A tryptophan in a loop, next to a helical stretch rich in small and oily side chains, is the landmark of this site on a phosphoribosyltransferase domain-containing protein from the Parcubacteria group. The binder is a nanobody. Every structure and outcome here is computed, and none has been tested at the bench.

Target: MNEIVHTPNGTVEIYSWKEFQSDMYEKMLPALESIHAIQPFTSVWGPPRGGLFAAGIISYWFDIALYIHPKTNEESMLVVDDIADTGKTLSRFLPLEKRRYTIATLFYHRQSSVVPTIWLREKTTDWIKFPWERKMTPD

Starting binder: EVQLVESGGGQVETGGSLRLSCQASGSLSSAHINAWFRQRPGKEREFVATIEWEGDETTYGSSVKGRFTISRDNAKSTVYLQMNSLKPEDTAVYYCYAFSAGDFSWGQGTQVTVSS

A model of the two together, with the target as the first chain:
């Protein structure tokens, strides 16, 4: 269960390194292994900066290329991000008829224009402080 | 909220067969993907088999292909792993796993021991 902290700018949910590790190894990676068995990934991209943390782990786990820049014509590229909040960054990977990317996120905000293939936790109105961030909230 | 319960493990001789069951409840009683993983002694957890609901696609790890069969009984919300021609190297704790977007669960595991 994540810690909730009150700040002058609102309520913050703390997402710790321990929770990130647990989420990756107990939920995200097993789910991706199951999908990979059906349709193998050959590469992974995570929108920098927040997406890189999960993408790095996935790149090592599957021994697949980690892209810094996405390839929009490569359906075997896994797209992974820390959160699908507005959906703007991820919207260019939505299915268009026969094209189908797997999109995975740690968090999903129901207001997002993109529904990931996999998401682990629902974001509410609280701001999420990811373990790699130094600031409690963005300025 | 969602629980997966494995059963059917036990001890069997080389060449024997076992059938594992994984009963799901709640939101995962009709999960998009069901899978079996195993953890052999001193080894990392490894993928065994998966079944996808919509495409009725099944896929197997190379070490079990041709010997194991995954199947699903929707009326019972149960996923099975039929394990035939068992070998000592199949000795492991077997875990069922299921997910739909946002919902994930592991079973507690069931021990399979294959004696020489």
């Amino acid at each position: 269960m994540n810690e909730i902290v009150h700040t002058p700018n609102g309520t913050v949910e703390i997402y710790s390194w321990k929770e990130f590790q647990s989420d990756m190894y107990e939920k995200m990676l097993p789910a991706l292994e199951s999908i990979h068995a059906i349709q193998p990934f050959t590469s992974v991209w995570g929108p920098p900066r927040g997406g890189l943390f999960a993408a790095g782990i996935i790149s090592y786990w599957f021994d697949i290329a980690l892209y810094i820049h996405p390839k929009t014509n490569e359906e075997s590229m896994l797209v992974v991000d820390d959160i699908a909040d507005t959906g703007k960054t991820l919207s260019r990977f939505l299915p268009l008829e026969k094209r189908r990317y797997t999109i995975a996120t740690l968090f999903y905000h129901r207001q997002s224009s993109v529904v990931p293939t996999i998401w682990l936790r629902e974001k509410t109105t609280d701001w999420i402080k990811f373990p790699w961030e130094r600031k409690m909230t963005p300025d | 909220e969602v629980q997966l319960v494995e059963s059917g493990g036990g001890q069997v001789e080389t060449g024997g067969s076992l059938r594992l069951s994984c009963q799901a409840s709640g939101s995962l009683s009709s999960a998009h993907i069901n899978a079996w993983f195993r953890q052999r002694p001193g080894k990392e957890r490894e993928f065994v088999a998966t079944i996808e609901w919509e495409g009725d696609e099944t896929t197997y790890g190379s070490s079990v292909k041709g010997r194991f069969t995954i199947s699903r009984d929707n009326a019972k919300s149960t996923v099975y792993l039929q394990m035939n021609s068992l070998k000592p190297e199949d000795t492991a704790v077997y875990y069922c796993y299921a997910f739909s977007a946002g919902d994930f669960s592991w079973g507690q595991g069931t021990q399979v021991t294959v004696s020489s």

Numbering runs sequentially along each chain, with no antibody scheme. At the start, the binder's framework residues F37, R45, F47 and W106 meet the target's helical stretch between Y25 and A37, while CDR2 reaches I38. CDR3 spans the helical surface and the loop carrying that tryptophan, W119. All replacements are in the binder.

Q: In the first trial, H32 in CDR1 has no steady contact, and A101 in CDR3 rests against the target's W119. Is H32K with A101N harmful or helpful?

A: Helpful, the prediction says, and both are kept. N101 hydrogen-bonds to the backbone of the target's T117 and W119 and lies against I118 and W119, while K32 finds no steady partner. An amide suits exposed loop backbone, so N101 is the likelier cause, though it is not tested alone.

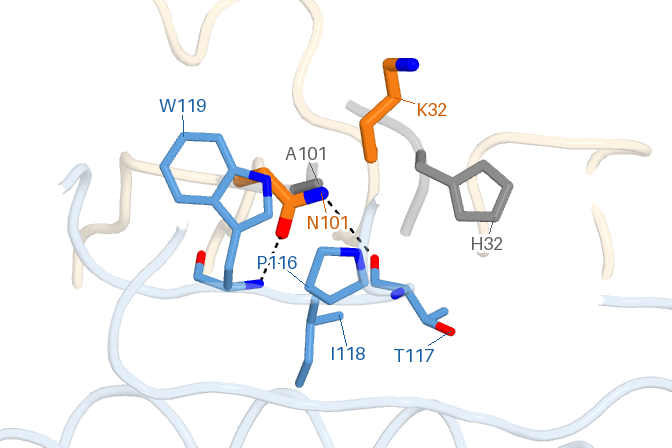
A101N and H32K near the target's P116 to W119, with old side chains gray, new ones orange and target residues blue. Only one of the repeated predictions is pictured each time, with dashes for its possible hydrogen bonds; the description keeps to bonds found in a majority of the models.

Q: A35 in CDR1 just grazes the target's S34. Is A35Q likely to make the binder stickier?

A: No, it is predicted to be far less sticky. Q35 gains hydrogen bonds to the backbone of the target's P30 and S34, but the binder's I33 loses the target's I35, and Y97 stops nestling against A31. The longer side chain may prop the surfaces apart.

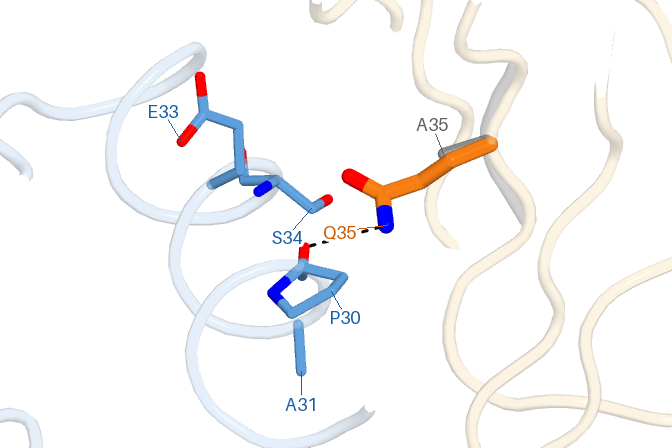
A35Q with the target's P30, A31, E33 and S34.

Q: T50 in CDR2 sits against the target's S34 and I38, and N101 bonds to the target loop. Is T50Y with N101L an upgrade?

A: No, a large predicted downgrade, with no reliable docked arrangement. Leucine cannot make asparagine's side-chain hydrogen bonds, and tyrosine may crowd the helix. Either could be responsible.

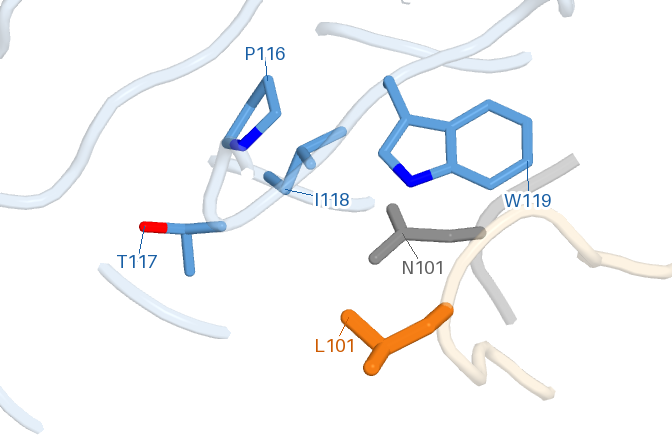
N101L with the target's P116 to W119.

Q: I33 in CDR1 touches the target's A31 and I35. Y97 in CDR3 covers P30 and A31 and hydrogen-bonds to the K27 backbone. Would a variant with I33D and Y97H bind less well than the best design so far?

A: Yes, far less well in the model, which cannot place it with confidence. Aspartate would bring charge to an oily patch, and histidine lacks tyrosine's reach, so both are suspects.

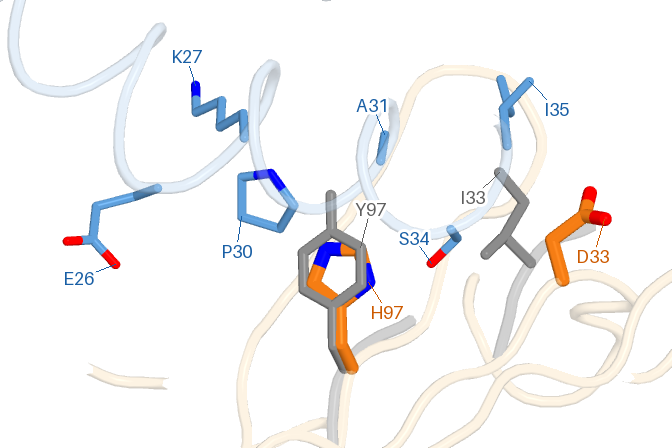
Y97H and I33D laid onto the earlier pose, near the target's K27, P30, A31 and I35.

Q: Y97 holds that same spot on the helix, and G102 in CDR3 makes a backbone-to-backbone hydrogen bond with the target's W119. Is Y97I with G102Y harmful or helpful?

A: Very harmful, by prediction, and the binding geometry is again uncertain. Isoleucine has neither ring nor hydroxyl, and replacing glycine may restrict how CDR3 bends.

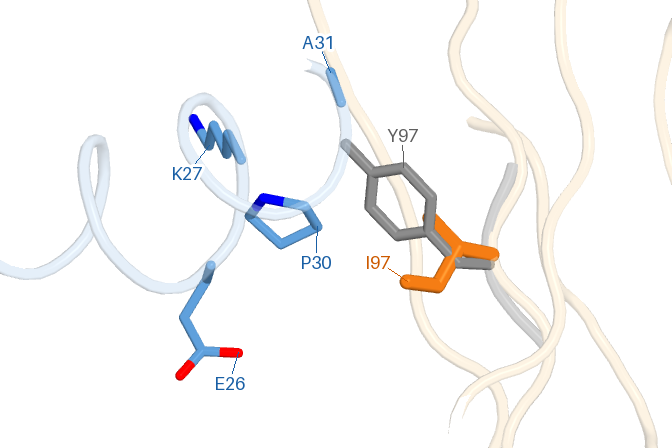
Y97I laid onto the earlier pose, with the target's E26, K27, P30 and A31.

Q: N101 and G102 both hydrogen-bond to the backbone of the target loop. Is N101Y with G102Y likely to make the binder stickier?

A: No, likely far less sticky. Y101 makes a backbone bond with the target's W119 and Y102 leans on it, but the bond to T117 is gone. Aromatic bulk seems a poor substitute for the compact original pair.

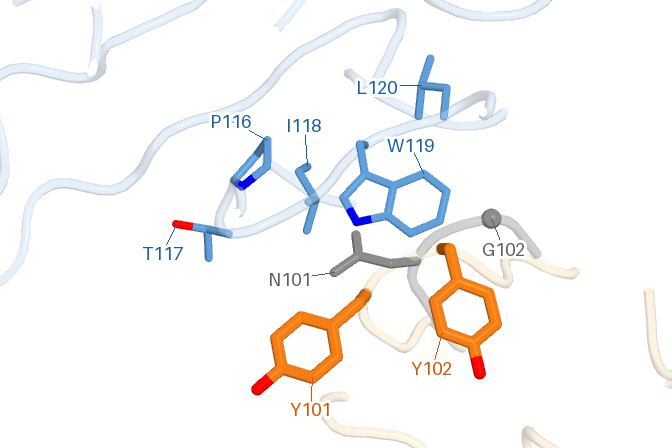
N101Y and G102Y with the target's P116 to L120.

Q: Y97 bonds to the target's K27 backbone, and nearby F104 in CDR3 lies against E26 and K27. Is Y97W with F104L an upgrade?

A: No, the computed result is a steep downgrade, without a trustworthy pose. Tryptophan is wider than tyrosine and lacks its hydroxyl, which may spoil the fit, but leucine's share is unknown.

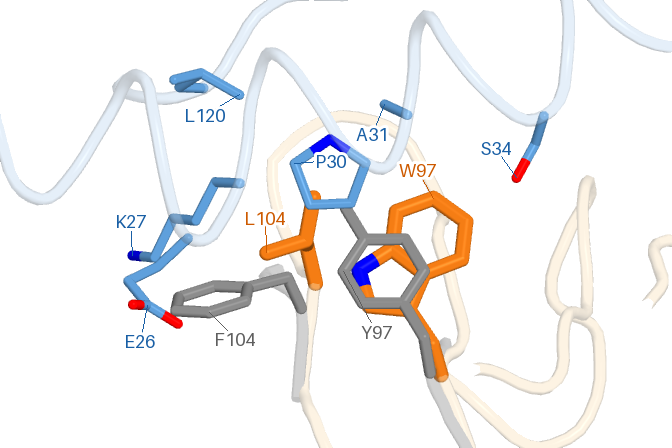
Y97W and F104L near the target's E26, K27, P30 and A31.

Q: F104 still meets the target's E26 and K27. Would the F104A variant bind less well than the best design so far?

A: No, it is predicted to bind better, and A104 is carried forward. It touches only the target's K27, while the binder's K32 gains a hydrogen bond to the T117 backbone. A large oily ring is an awkward neighbour for charged residues, and trimming it may let the binder settle.

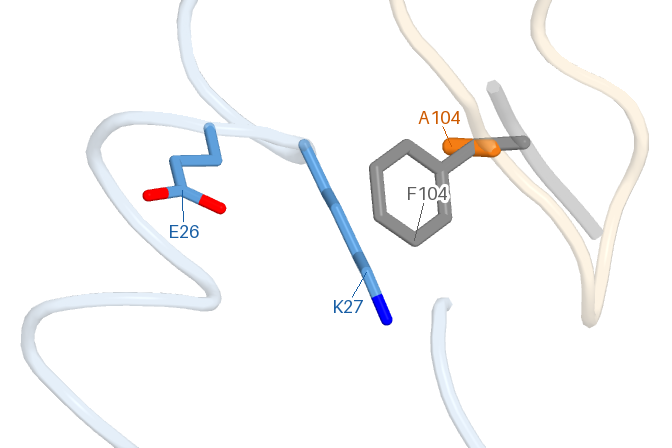
F104A with the target's E26 and K27.

Q: G102 contacts the target's W119 through its backbone alone. Is G102K harmful or helpful?

A: Harmful, according to the model. K102 keeps that bond, leans on W119 and adds a salt bridge to the target's E122, but the binder's N101 loses its bond to T117. An exposed salt bridge probably cannot repay the disturbance next door.

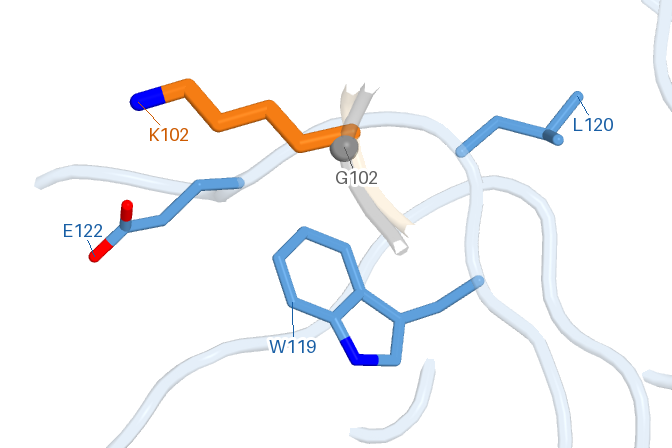
G102K with the target's W119, L120 and E122.

Q: K32 now bonds to the target's T117 backbone, and A104 touches K27. Is K32I with A104L likely to make the binder stickier?

A: No, it is expected to be much less sticky. I32 only brushes T117, and L104 still meets just K27. The lost hydrogen bond and the restored bulk are both plausible causes.

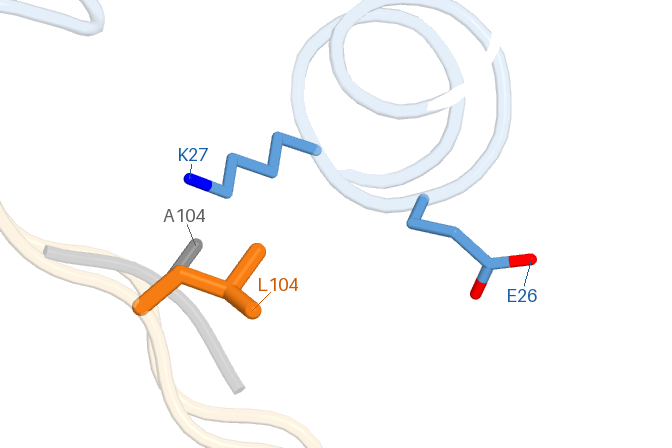
A104L with the target's E26 and K27.

Q: F99 in CDR3 sits among the target's A31, I118 and L120, and N101 bonds to T117 and W119. Is F99Y with N101D an upgrade?

A: No, a large predicted downgrade, and the binder shifts position. Y99 only skims the target's T117, D101 has no steady contact, and the binder's K32, Y97 and G102 lose hydrogen bonds. The added hydroxyl may not suit the oily patch, and aspartate's side chain cannot donate hydrogen bonds as asparagine's does.

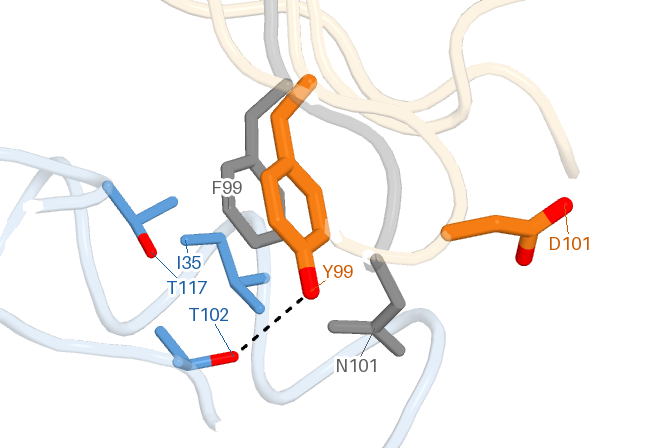
F99Y and N101D, with the old binder laid onto the new pose, near the target's I35, T102 and T117.

Q: In CDR2, E52 lies against the target's I38 and T58 has no steady contact. Would a variant with E52L and T58I bind less well than the best design so far?

A: No, its predicted binding is better, and both are kept. L52 covers the target's S34, I35 and I38, I58 grazes I38, and the binder's W53 gains contact with I35. Leucine should suit these isoleucines better than a charged glutamate does, although the trial does not separate the two replacements.

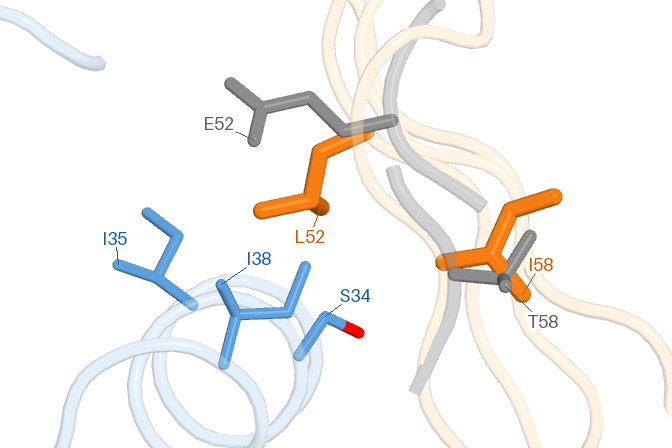
E52L and T58I with the target's S34, I35 and I38.

Q: Y97 covers the target's P30 and A31 and now bonds to the backbone of both K27 and A31. Is Y97E harmful or helpful?

A: Harmful, in the prediction. E97 makes only glancing contact with those residues, and the binder's I33 loses the target's I35. With no other replacement involved, this suggests that tyrosine's ring and hydrogen bonding matter.

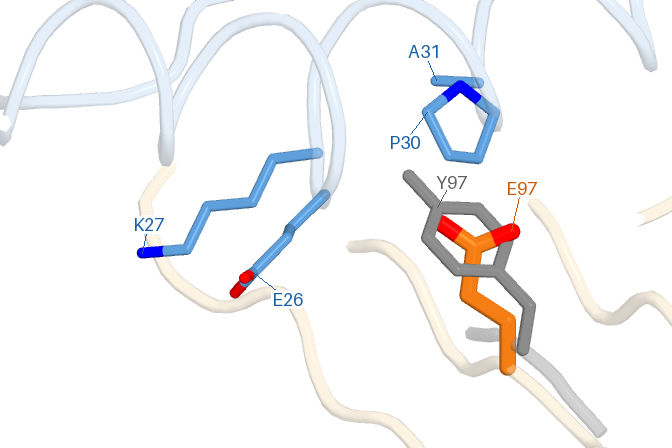
Y97E with the target's E26, K27, P30 and A31.

Q: W53 in CDR2 touches the target's I35 and T117. Is W53V likely to make the binder stickier?

A: No, likely about unchanged, so W53 stays. V53 has no steady contact, while the binder's T50 gains a hydrogen bond to the target's S34. Either that compensates or the tryptophan contributes little.

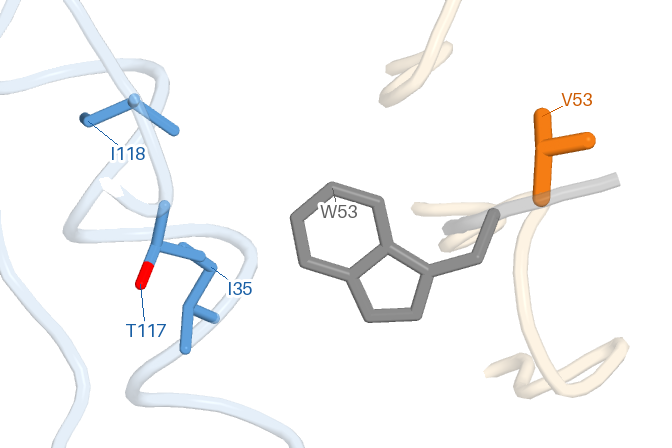
W53V with the target's I35, T117 and I118.

Q: T50 rests against the target's S34 and I38, and F99 against A31, I118 and L120. Is T50V with F99Q an upgrade?

A: No, a predicted downgrade. V50 keeps threonine's contacts, but Q99 hardly engages the oily patch, and the binder's L52, W53 and Y97 each lose some hold. Losing the phenylalanine ring is the more plausible cause, though it is not isolated.

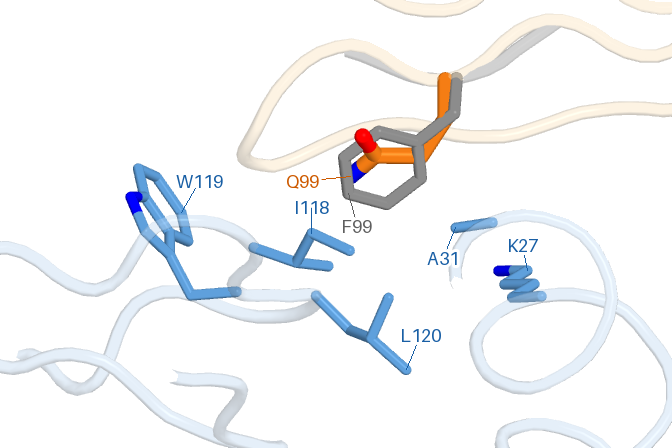
F99Q with the target's K27, A31 and I118 to L120.

Q: Y97 bonds to the target's K27 and A31 backbone, and G102 to that of W119. Would a variant with Y97L and G102H bind less well than the best design so far?

A: Yes, far less well, as modelled. L97 touches only the target's P30, and H102 leans on W119 without the backbone bond. The binder's N101 also loses its bond to W119, so the grip probably loosens on both helix and loop.

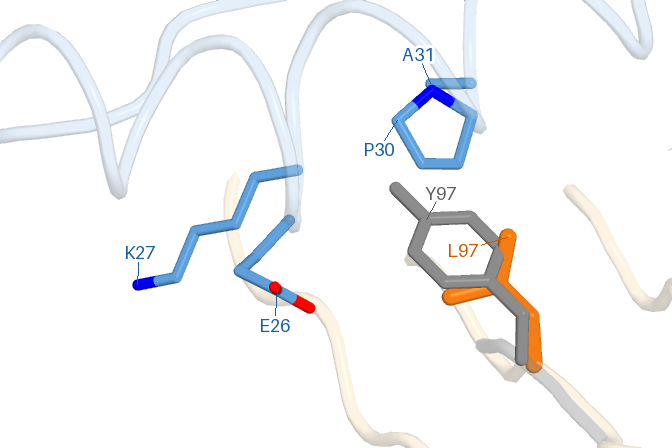
Y97L with the target's E26, K27, P30 and A31.

The best design overall carries H32K, E52L, T58I, A101N and F104A. It is predicted to bind far better than the start, with a confidently modelled interface.

Final binder: EVQLVESGGGQVETGGSLRLSCQASGSLSSAKINAWFRQRPGKEREFVATILWEGDEITYGSSVKGRFTISRDNAKSTVYLQMNSLKPEDTAVYYCYAFSNGDASWGQGTQVTVSS

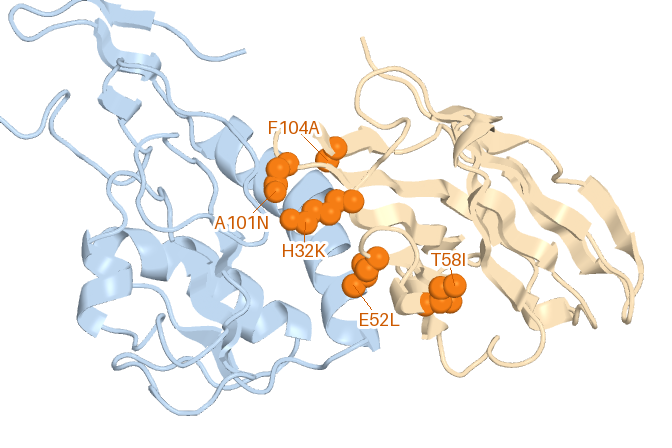
The final complex, with the target pale blue, the binder pale orange and side chains that differ from the start as orange spheres.

The predictions favor a binder that hydrogen-bonds to this target's backbone and covers its oily patches. On the helical stretch, they favor tyrosine at binder position 97, lying over the target's P30 and A31, and hydrophobic side chains such as I33 and L52 against the target's I35 and I38. Phenylalanine at 99 bridges the target's A31, I118 and L120. Along the target loop, the preferred set is K32, N101 and G102, bonding to the backbone of T117 and W119. The framework's F37, F47 and W106, and the R45 salt bridge to the target's E26, complete the interface but were never varied.

The predictions also favor alanine at binder positions 35 and 104, while 53 tolerates a smaller residue. They argue against replacing Y97, putting a polar group at 99 or adding a side chain at 102, though much of that evidence comes from paired replacements. A new hydrogen bond or salt bridge is best avoided here when it costs the neighbouring residues their fit.